# Side-chain edits at a minibinder–thioredoxin interface

The binder covered a surface of Enterobacterales thioredoxin made up of loops and adjoining helical turns, where hydrophobic side chains lie among charged ones. This surface borders the cysteine pair with which thioredoxin reduces disulfide bonds.

Target sequence: MNKIIELTDQNFEEQVLNSKSFFLVDFWAQWCNPCKILAPILEEISKEYSNKVIVGKLNIEENPNTAPVYSIRSIPTLLLFNNSEVLATKVGAVSKLELKEFLDENIN

Starting binder sequence: SEMARLSREFLELLERLVAAGGAEPARERQAEKFDELIAFARRNGRPPLEDRALIYASALRTGGKDVRAFAKSVRRFLRKQ

A model of the two together, with the target as the first chain:
Amino acid sequence: MNKIIELTDQNFEEQVLNSKSFFLVDFWAQWCNPCKILAPILEEISKEYSNKVIVGKLNIEENPNTAPVYSIRSIPTLLLFNNSEVLATKVGAVSKLELKEFLDENIN
Amino acid sequence: SEMARLSREFLELLERLVAAGGAEPARERQAEKFDELIAFARRNGRPPLEDRALIYASALRTGGKDVRAFAKSVRRFLRKQ
Repeated sequence: MNKIIELTDQNFEEQVLNSKSFFLVDFWAQWCNPCKILAPILEEISKEYSNKVIVGKLNIEENPNTAPVYSIRSIPTLLLFNNSEVLATKVGAVSKLELKEFLDENIN
Repeated sequence: SEMARLSREFLELLERLVAAGGAEPARERQAEKFDELIAFARRNGRPPLEDRALIYASALRTGGKDVRAFAKSVRRFLRKQ
């Protein structure tokens, strides 16, 4: 069983940037309704793509220092990391199909 | 200072937003005040301030639901400025 990693300002480098895997990061906040809609979709994707991508979530209220580094200007925002770099970005809540297409297009 | 004036005006509008339960027109008025903050941040070369103000403005315009949690977040943010 693969599970979504709780990311913080303190563990982001070790978990995401130092990862040898593709890493999908969700930037969210508790007051954000579209973020709540995306959450169950991310759970499904983490299971279906468990051998292809690691999924993590970063709460921007509790962890204020990471989002500015990546110029996050709306939430939810998904960043796909590979080799310590942002490979692709998806802004806004998306359907499961849209998220699968996003991942399939960028994880080849 | 311009930042001090903006903060005071933000707090006044924020109280009205909470009192209105996040309903229009209070929601759009608050979003417009964030547009002023965004313009201020751009003029003064402050990307982290601009980015966070954009997040808040977007959330107001898309109809965020937890107005009290939102307001708490905005108050904390303004205090740090």

The 81-residue binder faced the target with helices 3 and 4. Each mutant was made from the incumbent, the best design up to that point, and compared with it. All structures and binding outcomes were predictions from modeled interfaces, and none was measured.

## Helices 3 and 4 opposite target Glu61 and Arg73

S73Y replaced binder Ser73, a helix 4 residue that hydrogen-bonded to target Glu61. The edit was predicted to be strongly deleterious, and the starting design remained the incumbent. No reliable bound arrangement was obtained. Tyrosine retains a hydroxyl but carries it at the end of a large ring, which probably could not fit where serine reached the carboxylate.

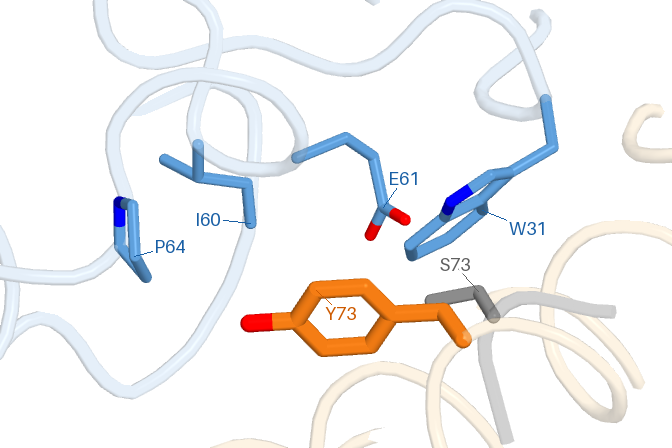
S73Y laid onto the incumbent's pose, with the old side chain in gray, the new one in orange, and target Trp31, Ile60, Glu61 and Pro64 in blue. Each close-up shows one of several predicted models, with close polar atoms joined by dashes; a bond that most other predictions lack is treated as absent in the text.

In helix 3, E50L put leucine in place of binder Glu50, which only grazed target Arg73. This mutant was computed to be highly unfavorable and was set aside. It could not be placed on the target with confidence. So slight a contact does not explain the loss, although the negative charge may have complemented target Arg73 at a distance or stabilized the binder itself.

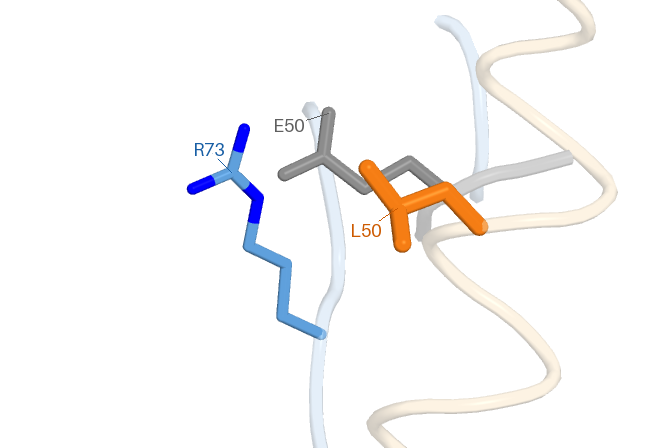
E50L laid onto the incumbent's pose, beside target Arg73.

Binder Arg52, also in helix 3, lay at the edge of contact with target Ile60, Glu61 and Pro64. Its replacement in R52L was predicted to be severely deleterious, so arginine was retained. The mutant's position on the target was uncertain. Leucine has neither the charge nor the hydrogen-bond donors of arginine, both of which plausibly suited the surroundings of target Glu61.

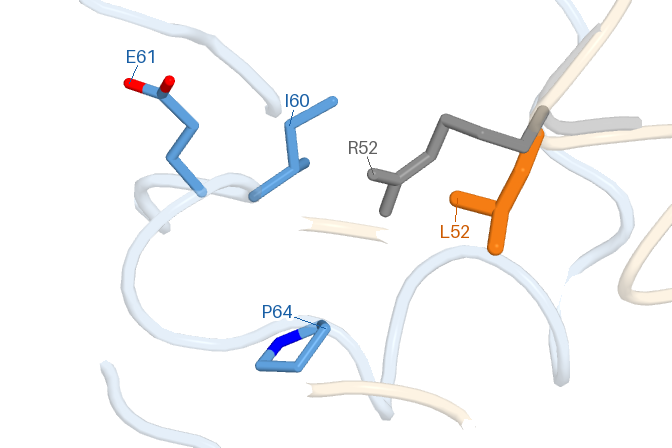
R52L with target Ile60, Glu61 and Pro64.

## The surface between target Trp31 and Arg73

I55E introduced a carboxylate at binder Ile55, a helix 3 residue that packed against target Trp31, Ile60 and the loop from Ile72 to Ile75. Its backbone also hydrogen-bonded to that of target Arg73. The edit was computed to be very unfavorable and was dropped. No dependable complex emerged, probably because a charge would have to shed its water to enter this largely nonpolar site.

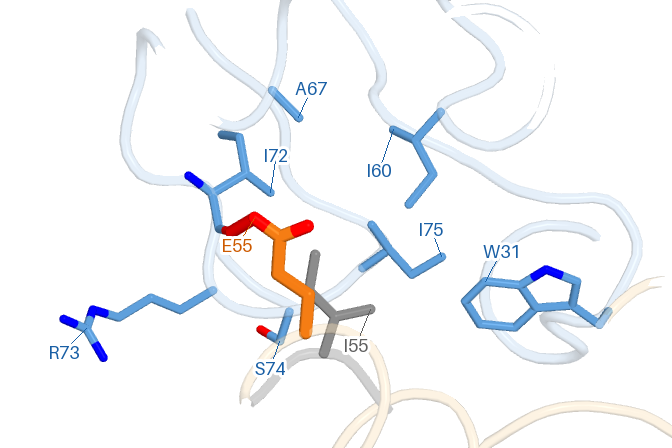
I55E among target Trp31, Ile60, Ala67, Ile72, Arg73, Ser74 and Ile75.

On helix 4, F70Q exchanged binder Phe70, which rested against target Trp31, for glutamine. The predicted effect was strongly deleterious, and phenylalanine stayed. The model gave no trustworthy placement of the mutant. A flexible, polar amide was probably a poor substitute for an aromatic ring against the tryptophan, and it may also have loosened the binder's own packing.

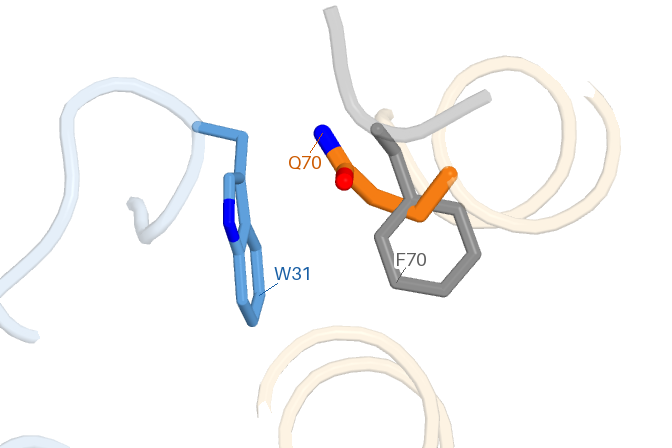
F70Q beside target Trp31.

E50Y placed tyrosine at binder Glu50, in marginal contact with target Arg73. The mutant was computed to be far less favorable than the incumbent and was not kept. Its binding mode was unresolved. As with leucine, the charge was removed, and a polar hydroxyl apparently did not make up for it.

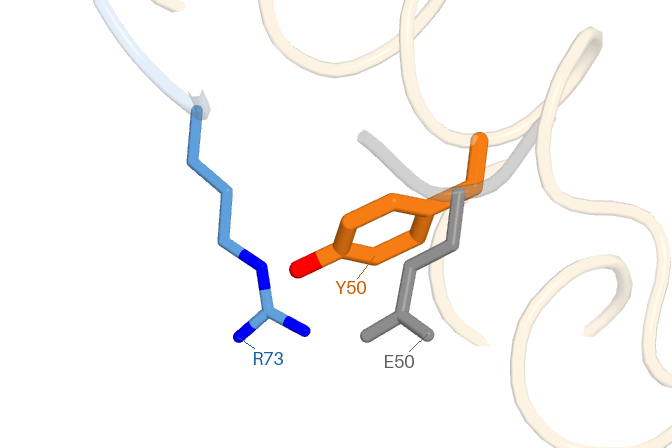
E50Y overlaid on the incumbent's pose, with target Arg73.

Binder Leu54 in helix 3 leaned on target Arg73, and L54I changed it to its isomer. The edit was predicted to be neutral, leaving the incumbent in place. Binder Ile54 still packed against target Arg73, but that arginine lost its salt bridge to binder Asp51 and its backbone hydrogen bond to binder Ile55. The latter also drew away from target Ser74. These interactions therefore appeared dispensable in this mutant.

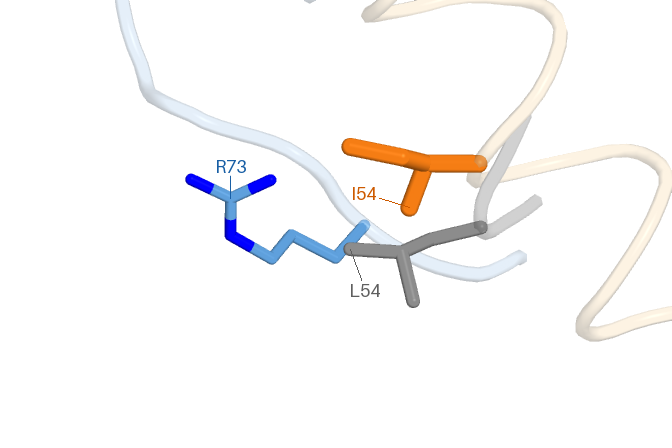
L54I next to target Arg73.

A69F enlarged binder Ala69, a helix 4 residue lying against target Trp31. The computed outcome was essentially unchanged, and the edit was not carried forward. Binder Phe69 packed against target Gln30 instead, while binder Tyr56 gained a hydrogen bond to target Glu61. The site seemed to have room for a ring, with the new contacts perhaps only offsetting the one given up.

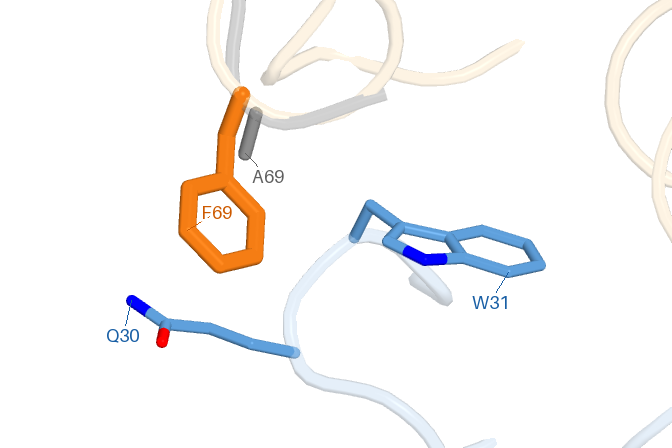
A69F with target Gln30 and Trp31.

I55W substituted tryptophan for binder Ile55, which sat between target Trp31, Ile60 and the loop bearing Arg73. This edit was predicted to be highly deleterious and was discarded. No credible bound pose remained. Together with I55E, the result suggested that the site selected for size and shape as well as nonpolar character, an indole probably being too bulky.

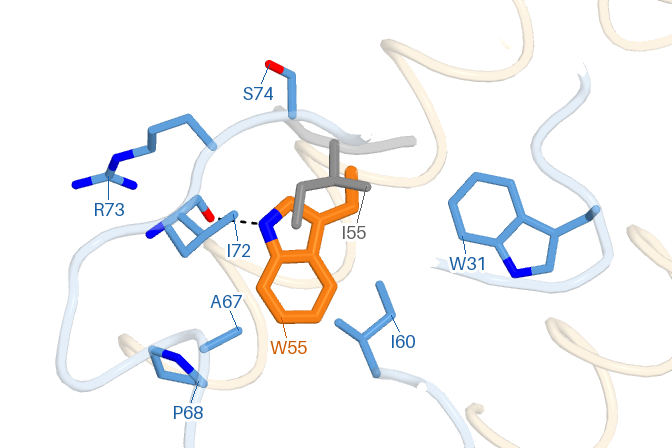
I55W among target Trp31, Ile60, Ala67, Pro68, Ile72, Arg73 and Ser74.

With E50W, tryptophan took the place of binder Glu50 on the fringe of target Arg73. The change was computed to be strongly unfavorable, so glutamate stayed. The complex could not be modeled reliably. An indole can stack against arginine, but nothing indicated that such an interaction replaced whatever the carboxylate had provided.

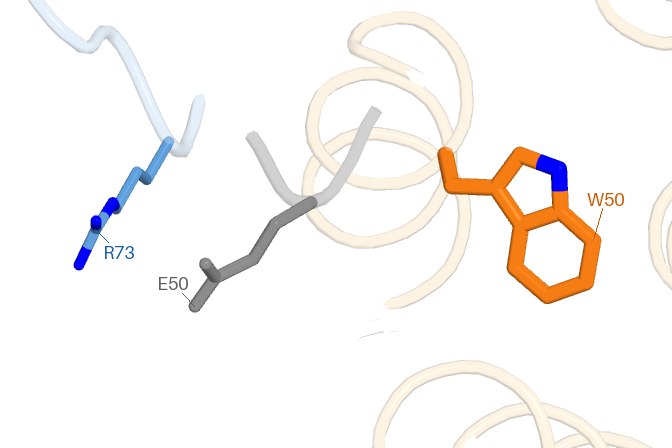
E50W superimposed on the incumbent's pose, near target Arg73.

E50I exchanged the same binder glutamate, with its glancing contact to target Arg73, for a β-branched side chain. A large deleterious effect was predicted, and the starting design remained the incumbent. Again the binder had no well-defined placement. Aliphatic and aromatic replacements had fared alike, pointing to the lost charge or the added hydrophobic surface, although the contacts alone could not establish either cause.

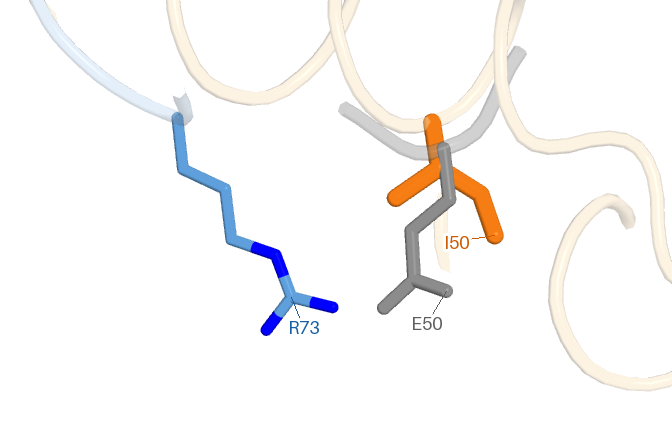
E50I laid onto the incumbent's pose, with target Arg73.

## The binder loop near target Trp31 and the start of helix 4

K65I altered binder Lys65, in the loop between helices 3 and 4, where it only brushed target Trp31 and Asn33. The edit was predicted to be strongly beneficial, and the mutant became the incumbent. Binder Ile65 packed against target Trp31, and elsewhere binder Pro48 came to rest on target Pro68. A compact hydrophobic side chain probably covered the indole better than a mobile, charged lysine, and the distant contact suggested a small shift in how the binder sat.

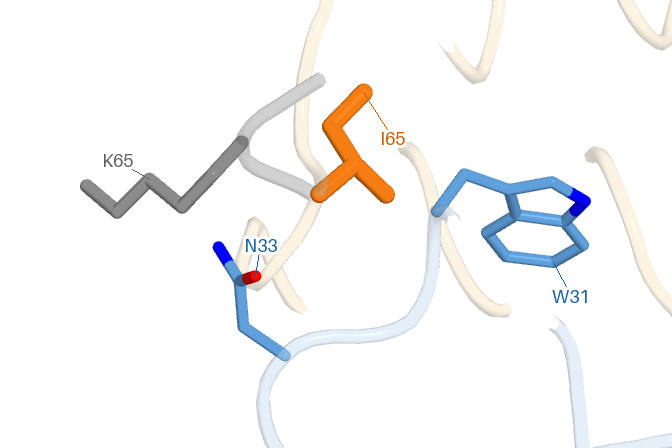
K65I with target Trp31 and Asn33.

R68P was made on the K65I background at binder Arg68, a helix 4 residue without persistent target contact. It was predicted to be neutral and was not adopted. The proline likewise stayed clear of the target. Proline usually disrupts helices but is often accommodated in their first turn, which may explain the tolerance here.

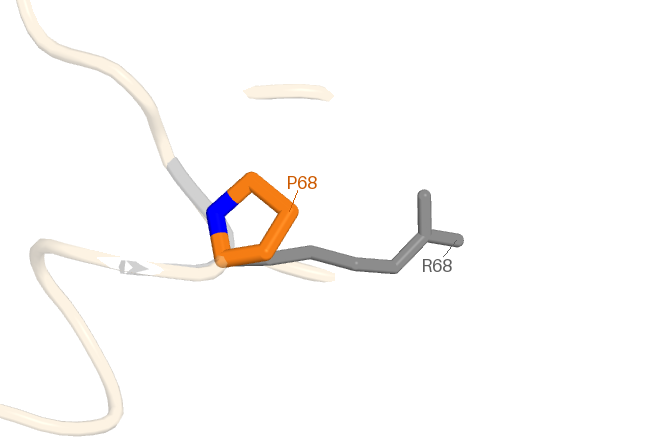
R68P in the binder, with no target residue close enough to be drawn.

## Helix 3 near target Pro68, and the supporting helices

D51T replaced binder Asp51, the helix 3 residue that formed a salt bridge with target Arg73. This edit was computed to be favorable, making K65I+D51T the incumbent. Binder Thr51 packed against target Ala67 and Pro68, and binder Ser58 met target Ser74. Meanwhile, binder Ile55 lost its packing with target Ile60 and Ile72 and its backbone hydrogen bond to target Arg73. The methyl group of threonine may have suited the nonpolar patch well enough to outweigh these losses and that of the salt bridge.

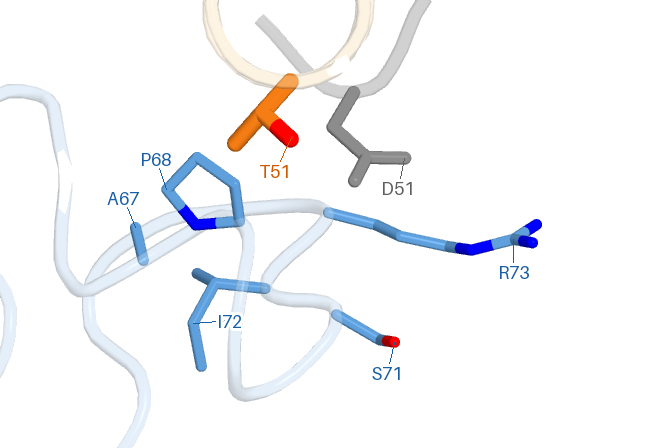
D51T with target Ala67, Pro68, Ser71, Ile72 and Arg73.

R68P was then applied to K65I+D51T, in which binder Arg68 still had no lasting contact with the target. The prediction was again neutral, and arginine was kept. Proline formed no stable target contact either, suggesting that the rearrangement around helix 3 had left this position outside the interface.

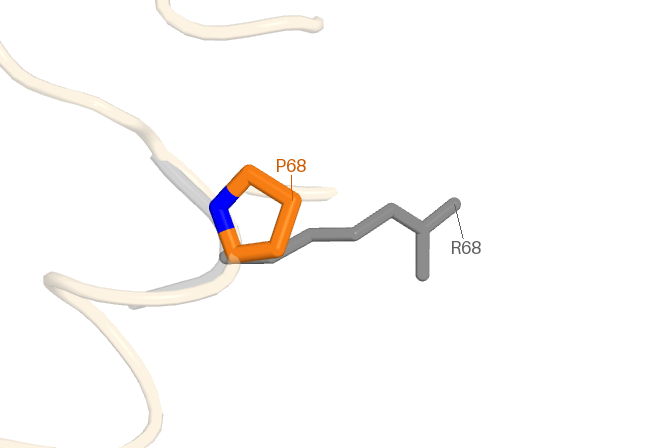
R68P in close-up, with no target residue near enough to show.

F10L shortened binder Phe10, which lay in helix 1 and made no sustained contact with the target. Predicted to be beneficial, the edit was carried forward to give the incumbent K65I+D51T+F10L. Binder Leu10 did not engage the target either, so the contacts do not explain the gain. Altered packing within the binder may have helped to position the interface helices.

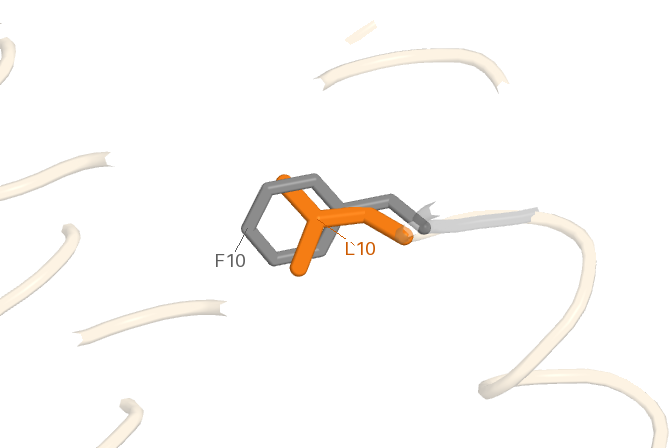
F10L in the binder, with no target residue within drawing distance.

P48D put aspartate at binder Pro48, which lay against target Pro68 at the start of helix 3. The effect was computed to be neutral, and the incumbent stood. Binder Asp48 scarcely reached target Pro68, and binder Arg52 lost a hydrogen bond to the backbone of target Glu61. These contacts may have contributed little, or the compatibility of aspartate with a helix N-terminus may have compensated for them.

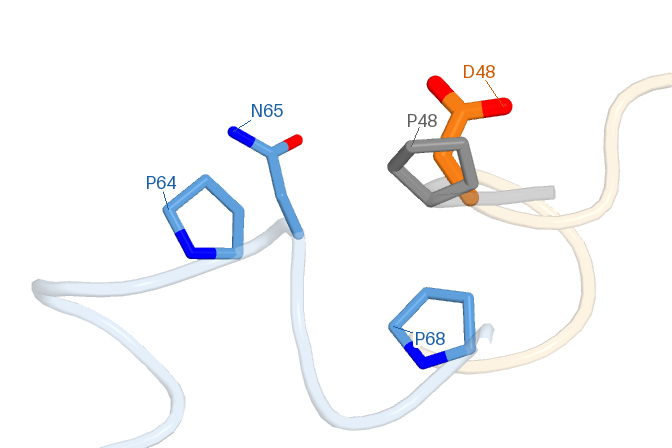
P48D with target Pro64, Asn65 and Pro68.

## The interface as a whole

The best design was K65I+D51T+F10L. It was computed to be far more favorable than the starting design, and its interface was modeled with confidence.

Final binder sequence: SEMARLSRELLELLERLVAAGGAEPARERQAEKFDELIAFARRNGRPPLETRALIYASALRTGGIDVRAFAKSVRRFLRKQ

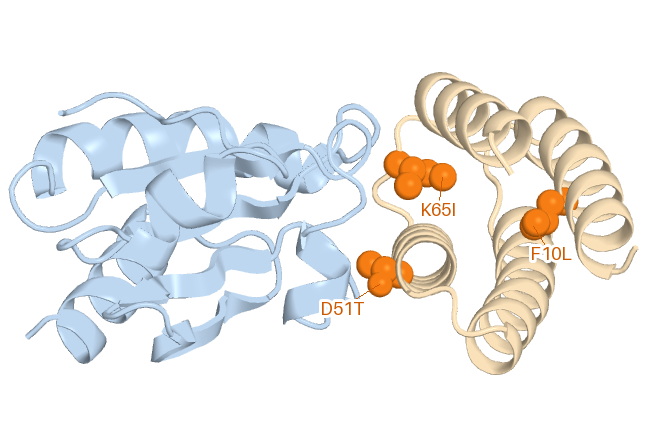
The final complex, with the target in pale blue, the binder in pale orange, and side chains that differ from the start as orange spheres.

Above all, the predictions favored a nonpolar enclosure for target Trp31, supplied by binder Ile55, Tyr56, Ala59, Ile65, Ala69 and Phe70. Isoleucine was much preferred to lysine at binder position 65, and phenylalanine to glutamine at 70. Position 55, which also reached target Arg73 and Ile75, favored isoleucine over a charged or much larger residue. In the adjoining binder loop, the backbones of Gly64 and Ile65 hydrogen-bonded to target Asn33, and that of binder Asp66 to the backbone of target Trp31.

Around this center, the predictions favored particular polar residues. The small binder Ser73 hydrogen-bonded to target Trp31 and Glu61, while binder Arg52 reached the backbone of target Ile60 and Glu61. Glutamate was preferred at binder position 50 despite its minimal contact. At binder position 51, threonine against target Ala67 and Pro68 was preferred to a salt-bridging aspartate, and away from the interface leucine was preferred at position 10. Binder positions 48, 54, 68 and 69 tolerated the edits tried without predicted gain.

The binder changes to avoid, according to these predictions, were a carboxylate or a bulky ring at position 55, a polar amide at 70, a large aromatic at 73, and hydrophobic replacements for Glu50 or Arg52.